Residue replacements in a minibinder against the RpfG HD-GYP domain

The target was the HD-GYP domain of the cyclic di-GMP phosphodiesterase response regulator RpfG from Xanthomonas campestris pv. campestris.

Target sequence: VEERERETLSRLARAIEYRDGGTSAFLERMSHVAGLVAEQLGLSEEEVRIIEMAAPLHDMGKIAIPDSVLLKPGKLTEDEMNVMKRHPRIGYELLSGSQNRFIQVGALIALRHHERYDGSGYPDGLVGEAIPLEARIVAVADVFDALLSARPYKEAWTMDAALAYLYAQRGRLFDPRCVDALLRGRAQLEQICGQFST

Starting binder sequence: MSEKLKRLIKILQEILQEYKKNGGDKDKAIAKMPEIGKKHGIDLQTDPALYAELIEIFKEIIEEEKNK

Predicted structure:
């Protein structure tokens, strides 16, 4: 029951990523980057595994975002952005109530992965350590992976460019400890990205 | 942290300071990038890929600030 529920959600997460213009390889790379950050923060092997398994669920709520918003090239209008900003809470609602720990952590990540360390994020504007650690980790991994991902309207950045961006946003968008953890893991990060390039 | 990454971070920090100092004029900040690069041992005019990359990073950062 627990394994079947996890497998079903993993397949849905891959379908949502595909619909969003990504690939399952991008989603898998992002999950390994989240695991690396967790490991560099000193979390246990079990906690690292849970975060890796839960991270792909972060965007489950995009299932309810219409194609006209989700797939729009360029900048969203304020109204379209308000529609897009619903996906964290929708994802939480889809995943909440499970007794499966991976799904419980996934629900938390879905709800909070767009909160910003300085309180400028959504849906609730949580500040600093009021944001769950798992969501702070995934926020860094998600943006790092997105910057390295070539999309129809965006060329992939180099790793150095992505890391420079994350560092510049340290303490603003991202938990400084999570950014520093990613930078400490640079050698492993190169191995992960090399594994998933092309 | 690699020496290249350390230099990129320092250049980016100084460009952002110029942006704030000039009242949020991104074009004036971009115009100072070659001077700032040389200060940190990087000649951006002989490395157009790196120059374009720094412009992209800078634009992304200031765009995020405007959206919040």
């Amino acid at each position: 029951v627990e394994e079947r529920e996890r497998e079903t959600l993993s397949r849905l997460a891959r379908a949502i990523e595909y619909r969003d213009g990504g690939t399952s390889a991008f989603l898998e790379r992002m999950s390994h980057v989240a695991g690396l950050v967790a490991e560099q923060l000193g979390l246990s092997e079990e906690e690292v595994r849970i975060i890796e398994m839960a991270a792909p669920l972060h965007d489950m709520g995009k299932i309810a975002i219409p194609d006209s918003v989700l797939l729009k090239p360029g900048k969203l209008t304020e109204d379209e952005m308000n529609v897009m900003k619903r996906h964290p809470r929708i994802g939480y609602e889809l995943l909440s109530g499970s007794q499966n720990r991976f799904i419980q952590v996934g629900a938390l990540i879905a709800l909070r992965h767009h909160e910003r360390y300085d309180g400028s994020g959504y849906p609730d504007g949580l500040v600093g350590e009021a944001i769950p650690l798992e969501a702070r980790i995934v926020a860094v991994a998600d943006v790092f992976d997105a910057l390295l991902s070539a999309r129809p309207y965006k060329e992939a950045w180099t790793m150095d460019a992505a890391l420079a961006y994350l560092y510049a946003q340290r303490g603003r968008l991202f938990d400084p400890r999570c950014v520093d953890a990613l930078l400490r893991g640079r050698a492993q990060l190169e191995q992960i990205c090399g594994q998933f390039s092309t | 942290m690699s020496e290249k990454l350390k230099r990129l971070i320092k250049i980016l920090q100084e460009i952002l300071q110029e942006y704030k100092k000039n009242g949020g004029d991104k074009d004036k900040a971009i115009a100072k990038m070659p001077e700032i690069g040389k200060k940190h041992g990087i000649d951006l005019q002989t490395d157009p890929a790196l120059y374009a990359e720094l412009i992209e990073i800078f634009k992304e950062i200031i765009e995020e600030e405007k959206n919040k």

All structures, and the binding outcomes drawn from them, were computed rather than measured.

Mutant 1. The first replacements were Lys6 to Glu and Leu8 to Ile, in helix 1 of the binder, and predicted binding worsened slightly. One reversed a charge and the other moved a side-chain branch closer to the backbone. Neither this mutant nor the starting design could be placed reliably on the target, so no contact explained the difference. The starting design was kept.

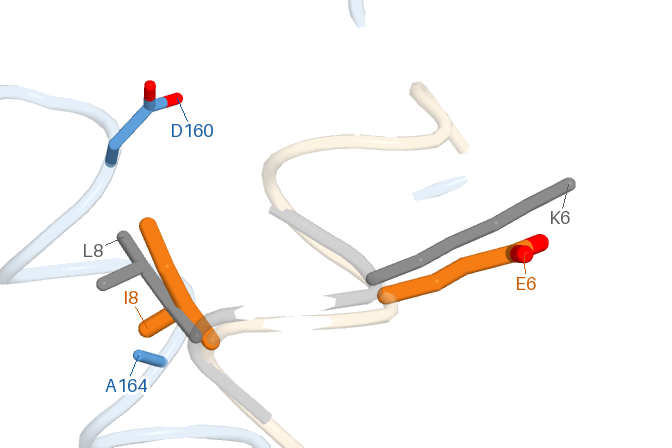
Binder replacements Lys6 to Glu and Leu8 to Ile are shown with target Asp160 and Ala164, with old side chains in gray, new ones in orange and target residues in blue. These views use one predicted model apiece and draw its polar contacts as dashes; the text counts only contacts that most of the models share.

Mutant 2. The change was Ile57 to Met, in binder helix 3, and it was predicted to destabilize binding. Methionine is also hydrophobic, but longer and more flexible than isoleucine. The binder's position remained uncertain, so the loss could not be traced to a contact, and the replacement was dropped.

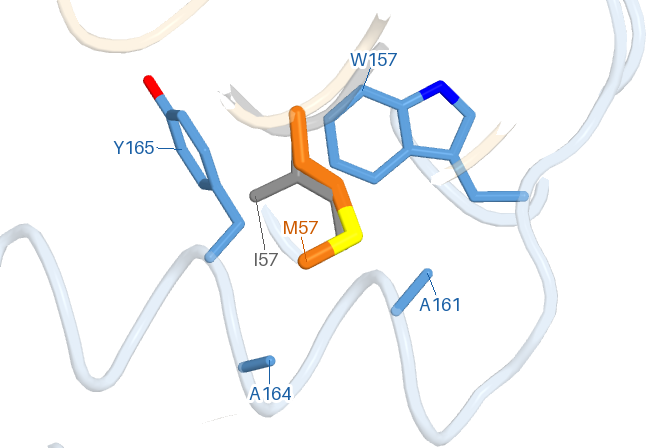
Binder Ile57 to Met is shown with target Trp157, Ala161, Ala164 and Tyr165.

Mutant 3. With Leu5 to Val applied in binder helix 1, predicted binding was reduced. Valine has less reach than leucine and suits a helix less well. Either property may have mattered, but there was no dependable model of the complex to check. The starting design remained the best design so far.

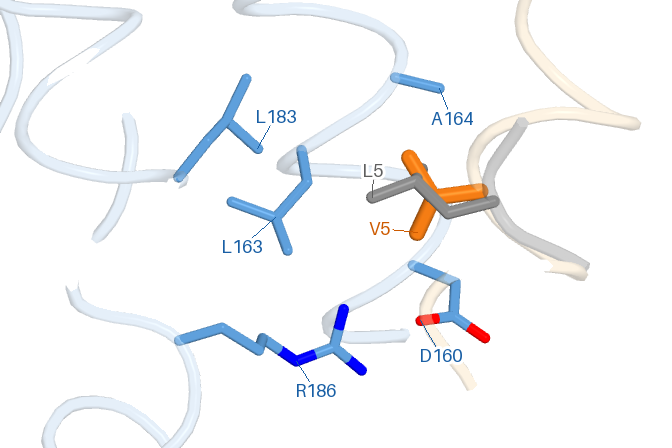
Binder Leu5 to Val is shown with target Asp160, Leu163, Ala164, Leu183 and Arg186.

Mutant 4. For Glu53 to Gly, in binder helix 3, computed binding was about unchanged from the starting design. Removing the acidic side chain and freeing the backbone still left the binder without a well-defined place on the target. The replacement was not kept.

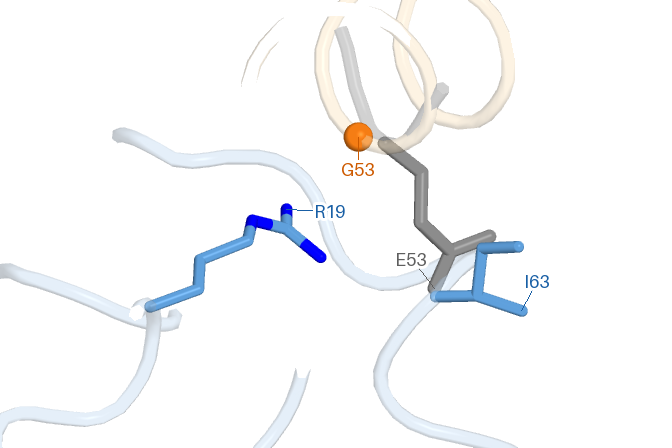
Binder Glu53 to Gly is shown with target Arg19 and Ile63, with the old binder laid onto the new pose.

Mutant 5. Bearing Ala52 to Lys in helix 3, the binder was predicted to bind far more strongly. The complex could now be modelled with confidence, yet the new lysine only grazed target Glu155. Attraction between their opposite charges may have helped to settle the binder's orientation, although so light a contact did not fully explain so large a gain. Lys52 was carried forward.

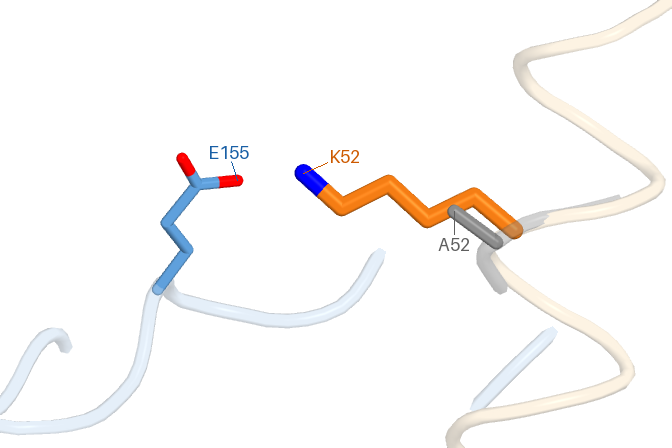
Binder Ala52 to Lys is shown with target Glu155.

Mutant 6. Judged against the best design so far, Lys68 to Arg, at the binder's C-terminus, made little difference to predicted binding. The lysine had formed a salt bridge with target Asp118 and rested against Ser120, near the like charge of Arg172. Arginine kept the bridge, hydrogen-bonded to target Ser120 and packed against Arg172, but lay close to the positive charges of both Arg116 and Arg172. Elsewhere, binder Glu53 gained a hydrogen bond to the backbone of target Thr158, while binder Glu64 lost its packing against target Arg116, and binder Glu65 its packing and salt bridge with target Arg172. Gains and losses apparently cancelled, and Lys68 stayed.

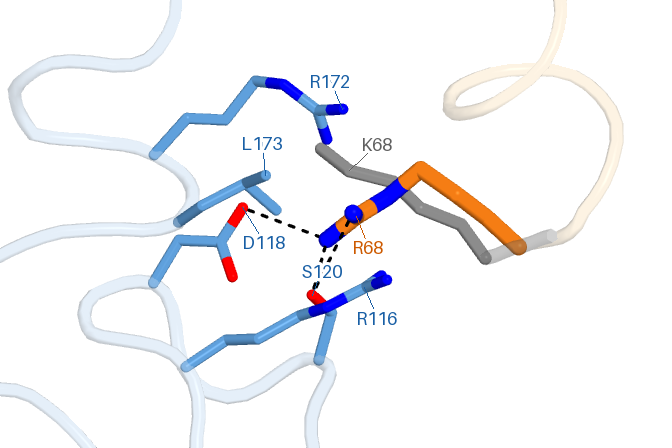
Binder Lys68 to Arg is shown with target Arg116, Asp118, Ser120, Arg172 and Leu173.

Mutant 7. The next replacements were Gln13 to Asp and Gln17 to Ala, in binder helix 1, and predicted binding improved. Gln13 had only brushed target Tyr167, and Asp13 made no lasting contact with the target, nor did either residue at position 17. The contacts therefore did not explain the gain. Alanine may have steadied the helix, but neither replacement was tested alone. Both were carried forward.

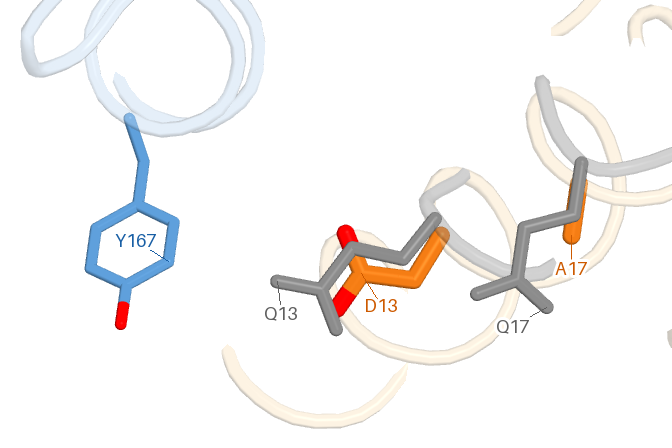
Binder Gln13 to Asp and Gln17 to Ala are shown with target Tyr167.

Mutant 8. The changes were Lys4 to Arg in binder helix 1 and Lys68 to Arg at the C-terminus, and together they were about neutral for predicted binding. Arg4 formed a salt bridge with target Asp160, against which Lys4 had only packed. Arg68 kept the bridge to target Asp118 but lost the contact with Ser120. Binder Met1 and Ile9 gained packing against target Tyr167 and Ala164, respectively, whereas binder Glu63 lost its bridge to target Lys75, and binder Glu64 its packing against target Arg116. One salt bridge seemed to have been traded for another, and neither replacement was kept.

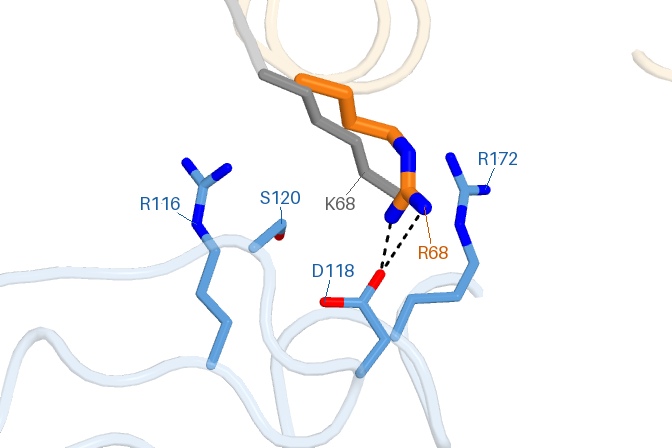
Binder Lys68 to Arg is shown with target Arg116, Asp118, Ser120 and Arg172.

Mutant 9. With Leu12 to Val applied in binder helix 1, predicted binding was maintained. Leucine had packed against target Ala164, whereas the shorter valine just reached Ala168. Binder Glu53, Ile61 and Glu64 also lost some packing, and binder Glu56 approached the like charge of target Glu155. In possible compensation, binder Ile9 settled against target Ala164 and binder Lys4 formed a salt bridge with target Asp160. Leu12 was retained.

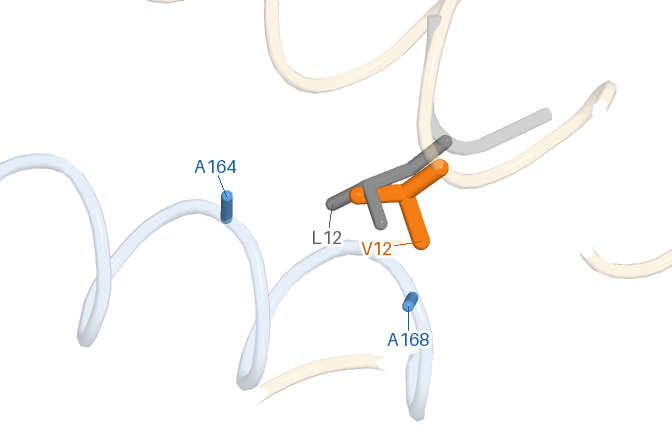
Binder Leu12 to Val is shown with target Ala164 and Ala168.

Mutant 10. For Ile57 to Val with Glu64 to Leu, both in binder helix 3, computed binding was weaker than in the best design so far. Ile57 had lain against target Trp157, Ala161 and Tyr165; valine held the two aromatic residues but lost Ala161. Leu64 kept the glutamate's contact with target Leu173 but gave up its packing and salt bridge with Arg116. Binder Leu8 also lost its packing against target Asp160, while binder Ile9 and Glu53 gained contacts. Poorer hydrophobic fit, the missing charge pair or both could have caused the decline. Both replacements were discarded.

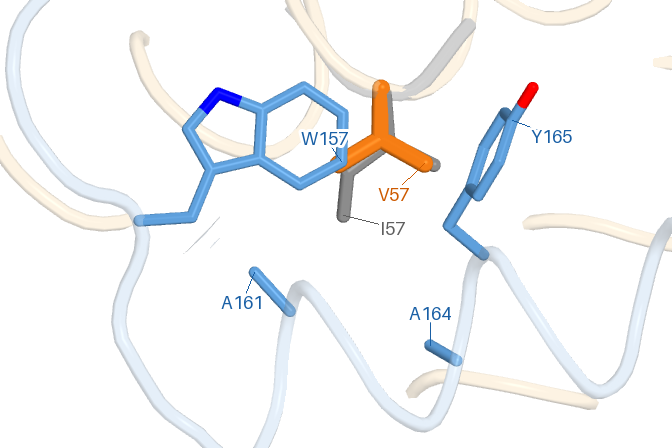
Binder Ile57 to Val is shown with target Trp157, Ala161, Ala164 and Tyr165.

Mutant 11. Bearing Asn67 to Phe at the end of helix 3, the binder was predicted to bind with about the same strength. Neither side chain engaged the target consistently, so the added ring presumably had little to contribute. Binder Met1 gained packing against target Tyr167 and binder Lys4 a salt bridge with target Asp160, while binder Glu63 lost its bridge and Glu64 some packing. Asn67 was kept.

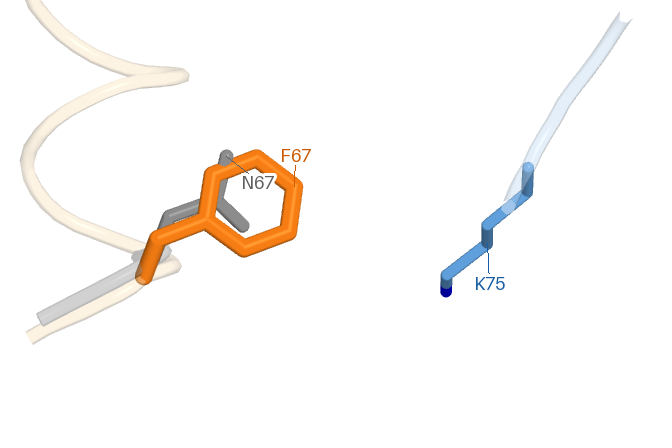
Binder Asn67 to Phe is shown with target Lys75.

Mutant 12. Judged against the best design so far, Lys6 to Glu and Leu8 to Ile, repeated in binder helix 1, left predicted binding about the same. Position 6 made no stable target contact with either charge. Leu8 had packed against target Asp160, whereas Ile8 only skimmed Asp160 and Ala164. Binder Met1 and Ile9 gained packing and Glu53 a hydrogen bond, perhaps offset by packing lost at binder Ile61 and Glu64. The pair was not carried forward.

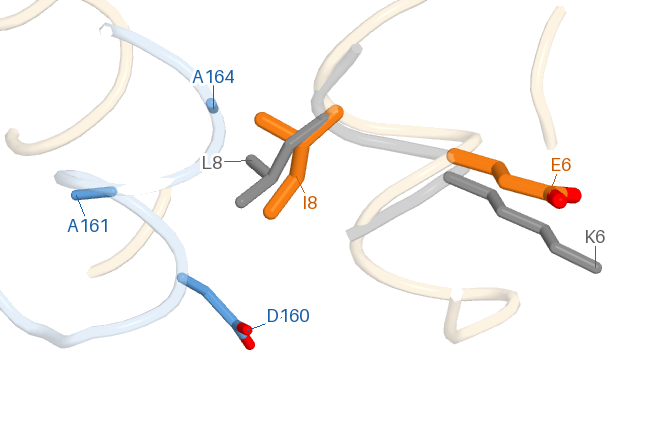
Binder Lys6 to Glu and Leu8 to Ile are shown with target Asp160, Ala161 and Ala164.

Mutant 13. The next replacements were Leu12 to Trp in binder helix 1 and Ile57 to Glu in helix 3, and predicted binding worsened greatly. Leu12 had rested on target Ala164, and Ile57 on target Trp157, Ala161 and Tyr165, but the mutant could no longer be placed reliably. Burying a carboxylate in that hydrophobic patch would probably be costly, and tryptophan may have been too bulky at position 12. Their effects could not be separated, and both were discarded.

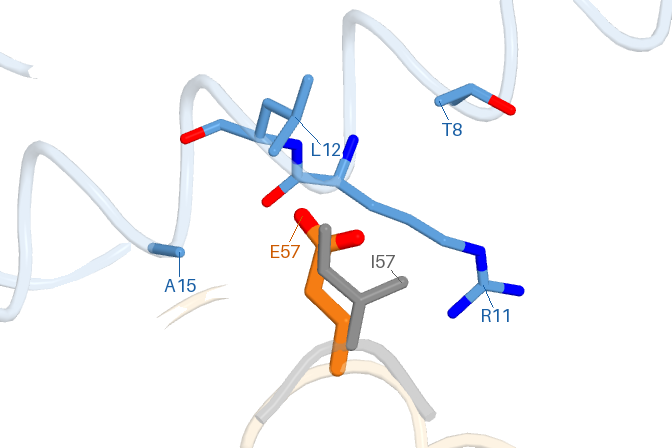
Binder Ile57 to Glu is shown with target Thr8, Arg11, Leu12 and Ala15, with the old binder laid onto the new pose.

Mutant 14. The change was Leu8 to Ile alone, in binder helix 1, and it was predicted to stabilize binding slightly. Position 8 exchanged packing against target Asp160 for a glancing contact with Ala164. Binder Met1 and Ile9 now packed against target Tyr167 and Ala164, respectively, although binder Glu53 lost its packing against target Ala161. The benefit may thus have come indirectly, from how helix 1 sat on the target. Comparison with mutant 12 suggested that Glu6 had cancelled this small gain. Ile8 was carried forward.

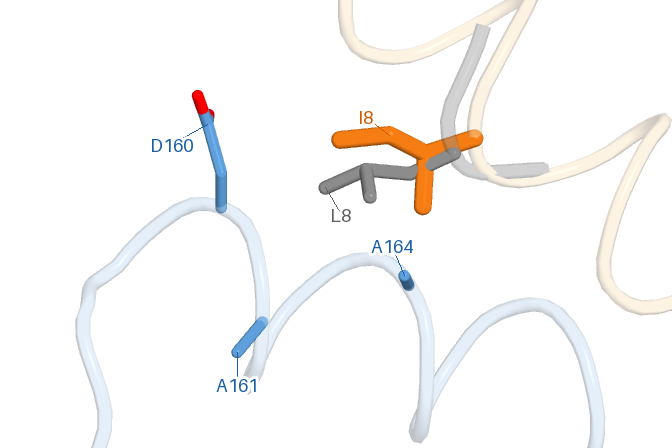
Binder Leu8 to Ile is shown with target Asp160, Ala161 and Ala164.

Mutant 15. With Glu56 to Phe applied in binder helix 3, predicted binding was sharply reduced. The glutamate had made only marginal contact with target Trp157, yet with phenylalanine the binder's placement became uncertain. That contact alone did not account for the loss. The ring may have crowded the interface, or the charge may have mattered in a less direct way. Glu56 was retained.

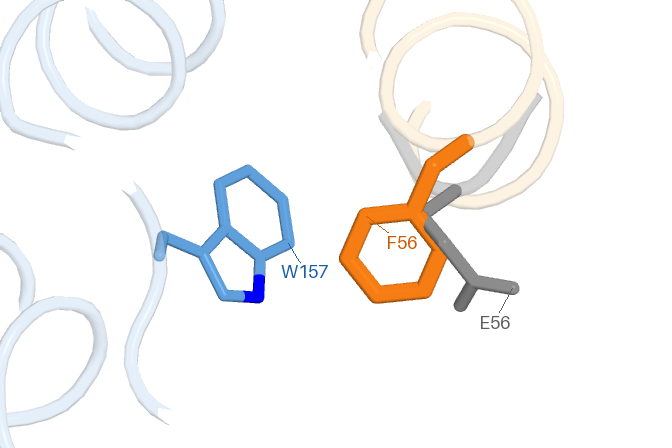
Binder Glu56 to Phe is shown with target Trp157.

Mutant 16. For Ile61 to Tyr, in binder helix 3, computed binding was about unchanged from the best design so far. Isoleucine had packed against target Tyr165 and Ala168. The longer tyrosine gave up Tyr165, kept Ala168 and reached target Gln169 and Arg172, hydrogen-bonding to the latter. Binder Lys68 meanwhile lost its contact with target Ser120. The exchange appeared even, and Ile61 stayed.

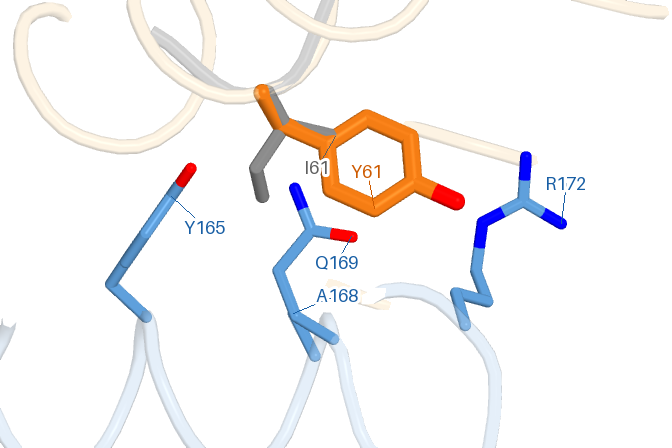
Binder Ile61 to Tyr is shown with target Tyr165, Ala168, Gln169 and Arg172.

Mutant 17. Bearing Lys68 to Thr at its C-terminus, the binder was predicted to bind about as strongly as before. Threonine still lay against target Ser120, but shed both the salt bridge with Asp118 and the like-charge pairing with Arg172, changes that may have offset each other. Binder Leu5, Glu53 and Ile61 gained packing, while Met1 lost its packing and Glu63 and Glu65 their salt bridges. The replacement was not kept.

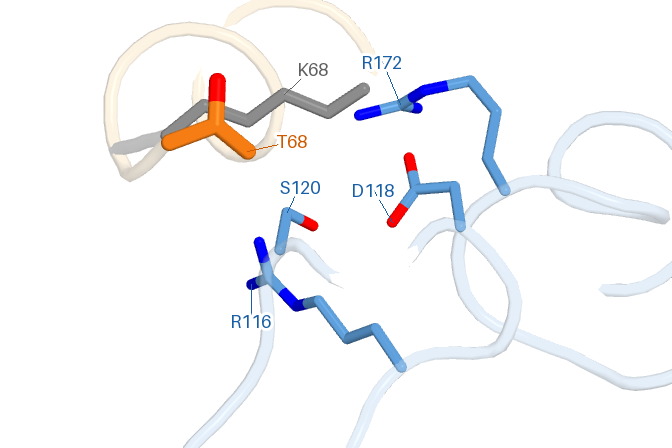
Binder Lys68 to Thr is shown with target Arg116, Asp118, Ser120 and Arg172.

The best design overall was mutant 14, which carried Leu8 to Ile, Gln13 to Asp, Gln17 to Ala and Ala52 to Lys. Its interface was modelled with confidence, and its predicted binding was far better than that of the starting design.

Final binder sequence: MSEKLKRIIKILDEILAEYKKNGGDKDKAIAKMPEIGKKHGIDLQTDPALYKELIEIFKEIIEEEKNK

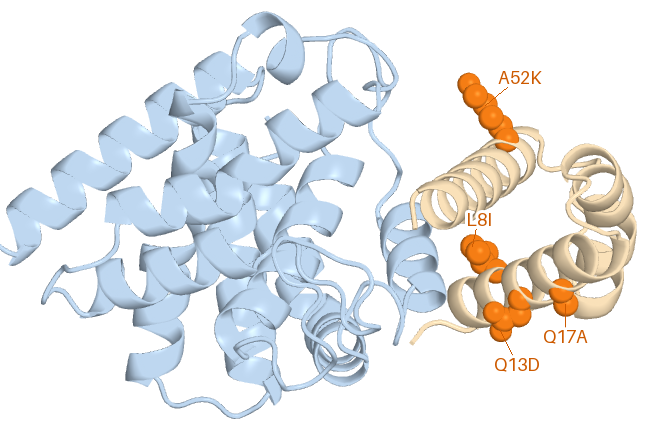
The whole final complex is shown with the target in pale blue, the binder in pale orange and the side chains that differ from the start as orange spheres.

The predictions favored a binder that covered the target's Trp157 and the adjoining helix with mostly hydrophobic side chains. Binder Ile57 lay against target Trp157, Ala161 and Tyr165, and binder Ile61 against target Tyr165 and Ala168. Binder Met1, Leu5, Ile9 and Leu12 together covered target Leu163, Ala164 and Tyr167. Medium-sized aliphatic residues appeared to suit this surface of alanines and aromatic rings. Leucine was preferred to valine at binder position 5, and isoleucine slightly to leucine at 8, while valine at 12 and tyrosine at 61 were tolerated. Every mutant that replaced Ile57 fared worse, although each either lacked a reliable model or carried a second replacement.

Around that patch, the favored design offered polar partners. Binder Glu53 hydrogen-bonded to target Thr158, binder Glu60 lay against target Trp157 and Tyr165, and binder Glu63, Glu64 and Glu65 formed salt bridges with target Lys75, Arg116 and Arg172, respectively. Lysine at binder position 52, near target Glu155, gave the largest predicted gain, and Asp13 with Ala17 helped as a pair without steady target contact. Binder position 68 accepted lysine, arginine or threonine. The predictions argued against phenylalanine in place of binder Glu56, against tryptophan at 12 combined with glutamate at 57, and against shortening Ile57 while removing the charge of Glu64.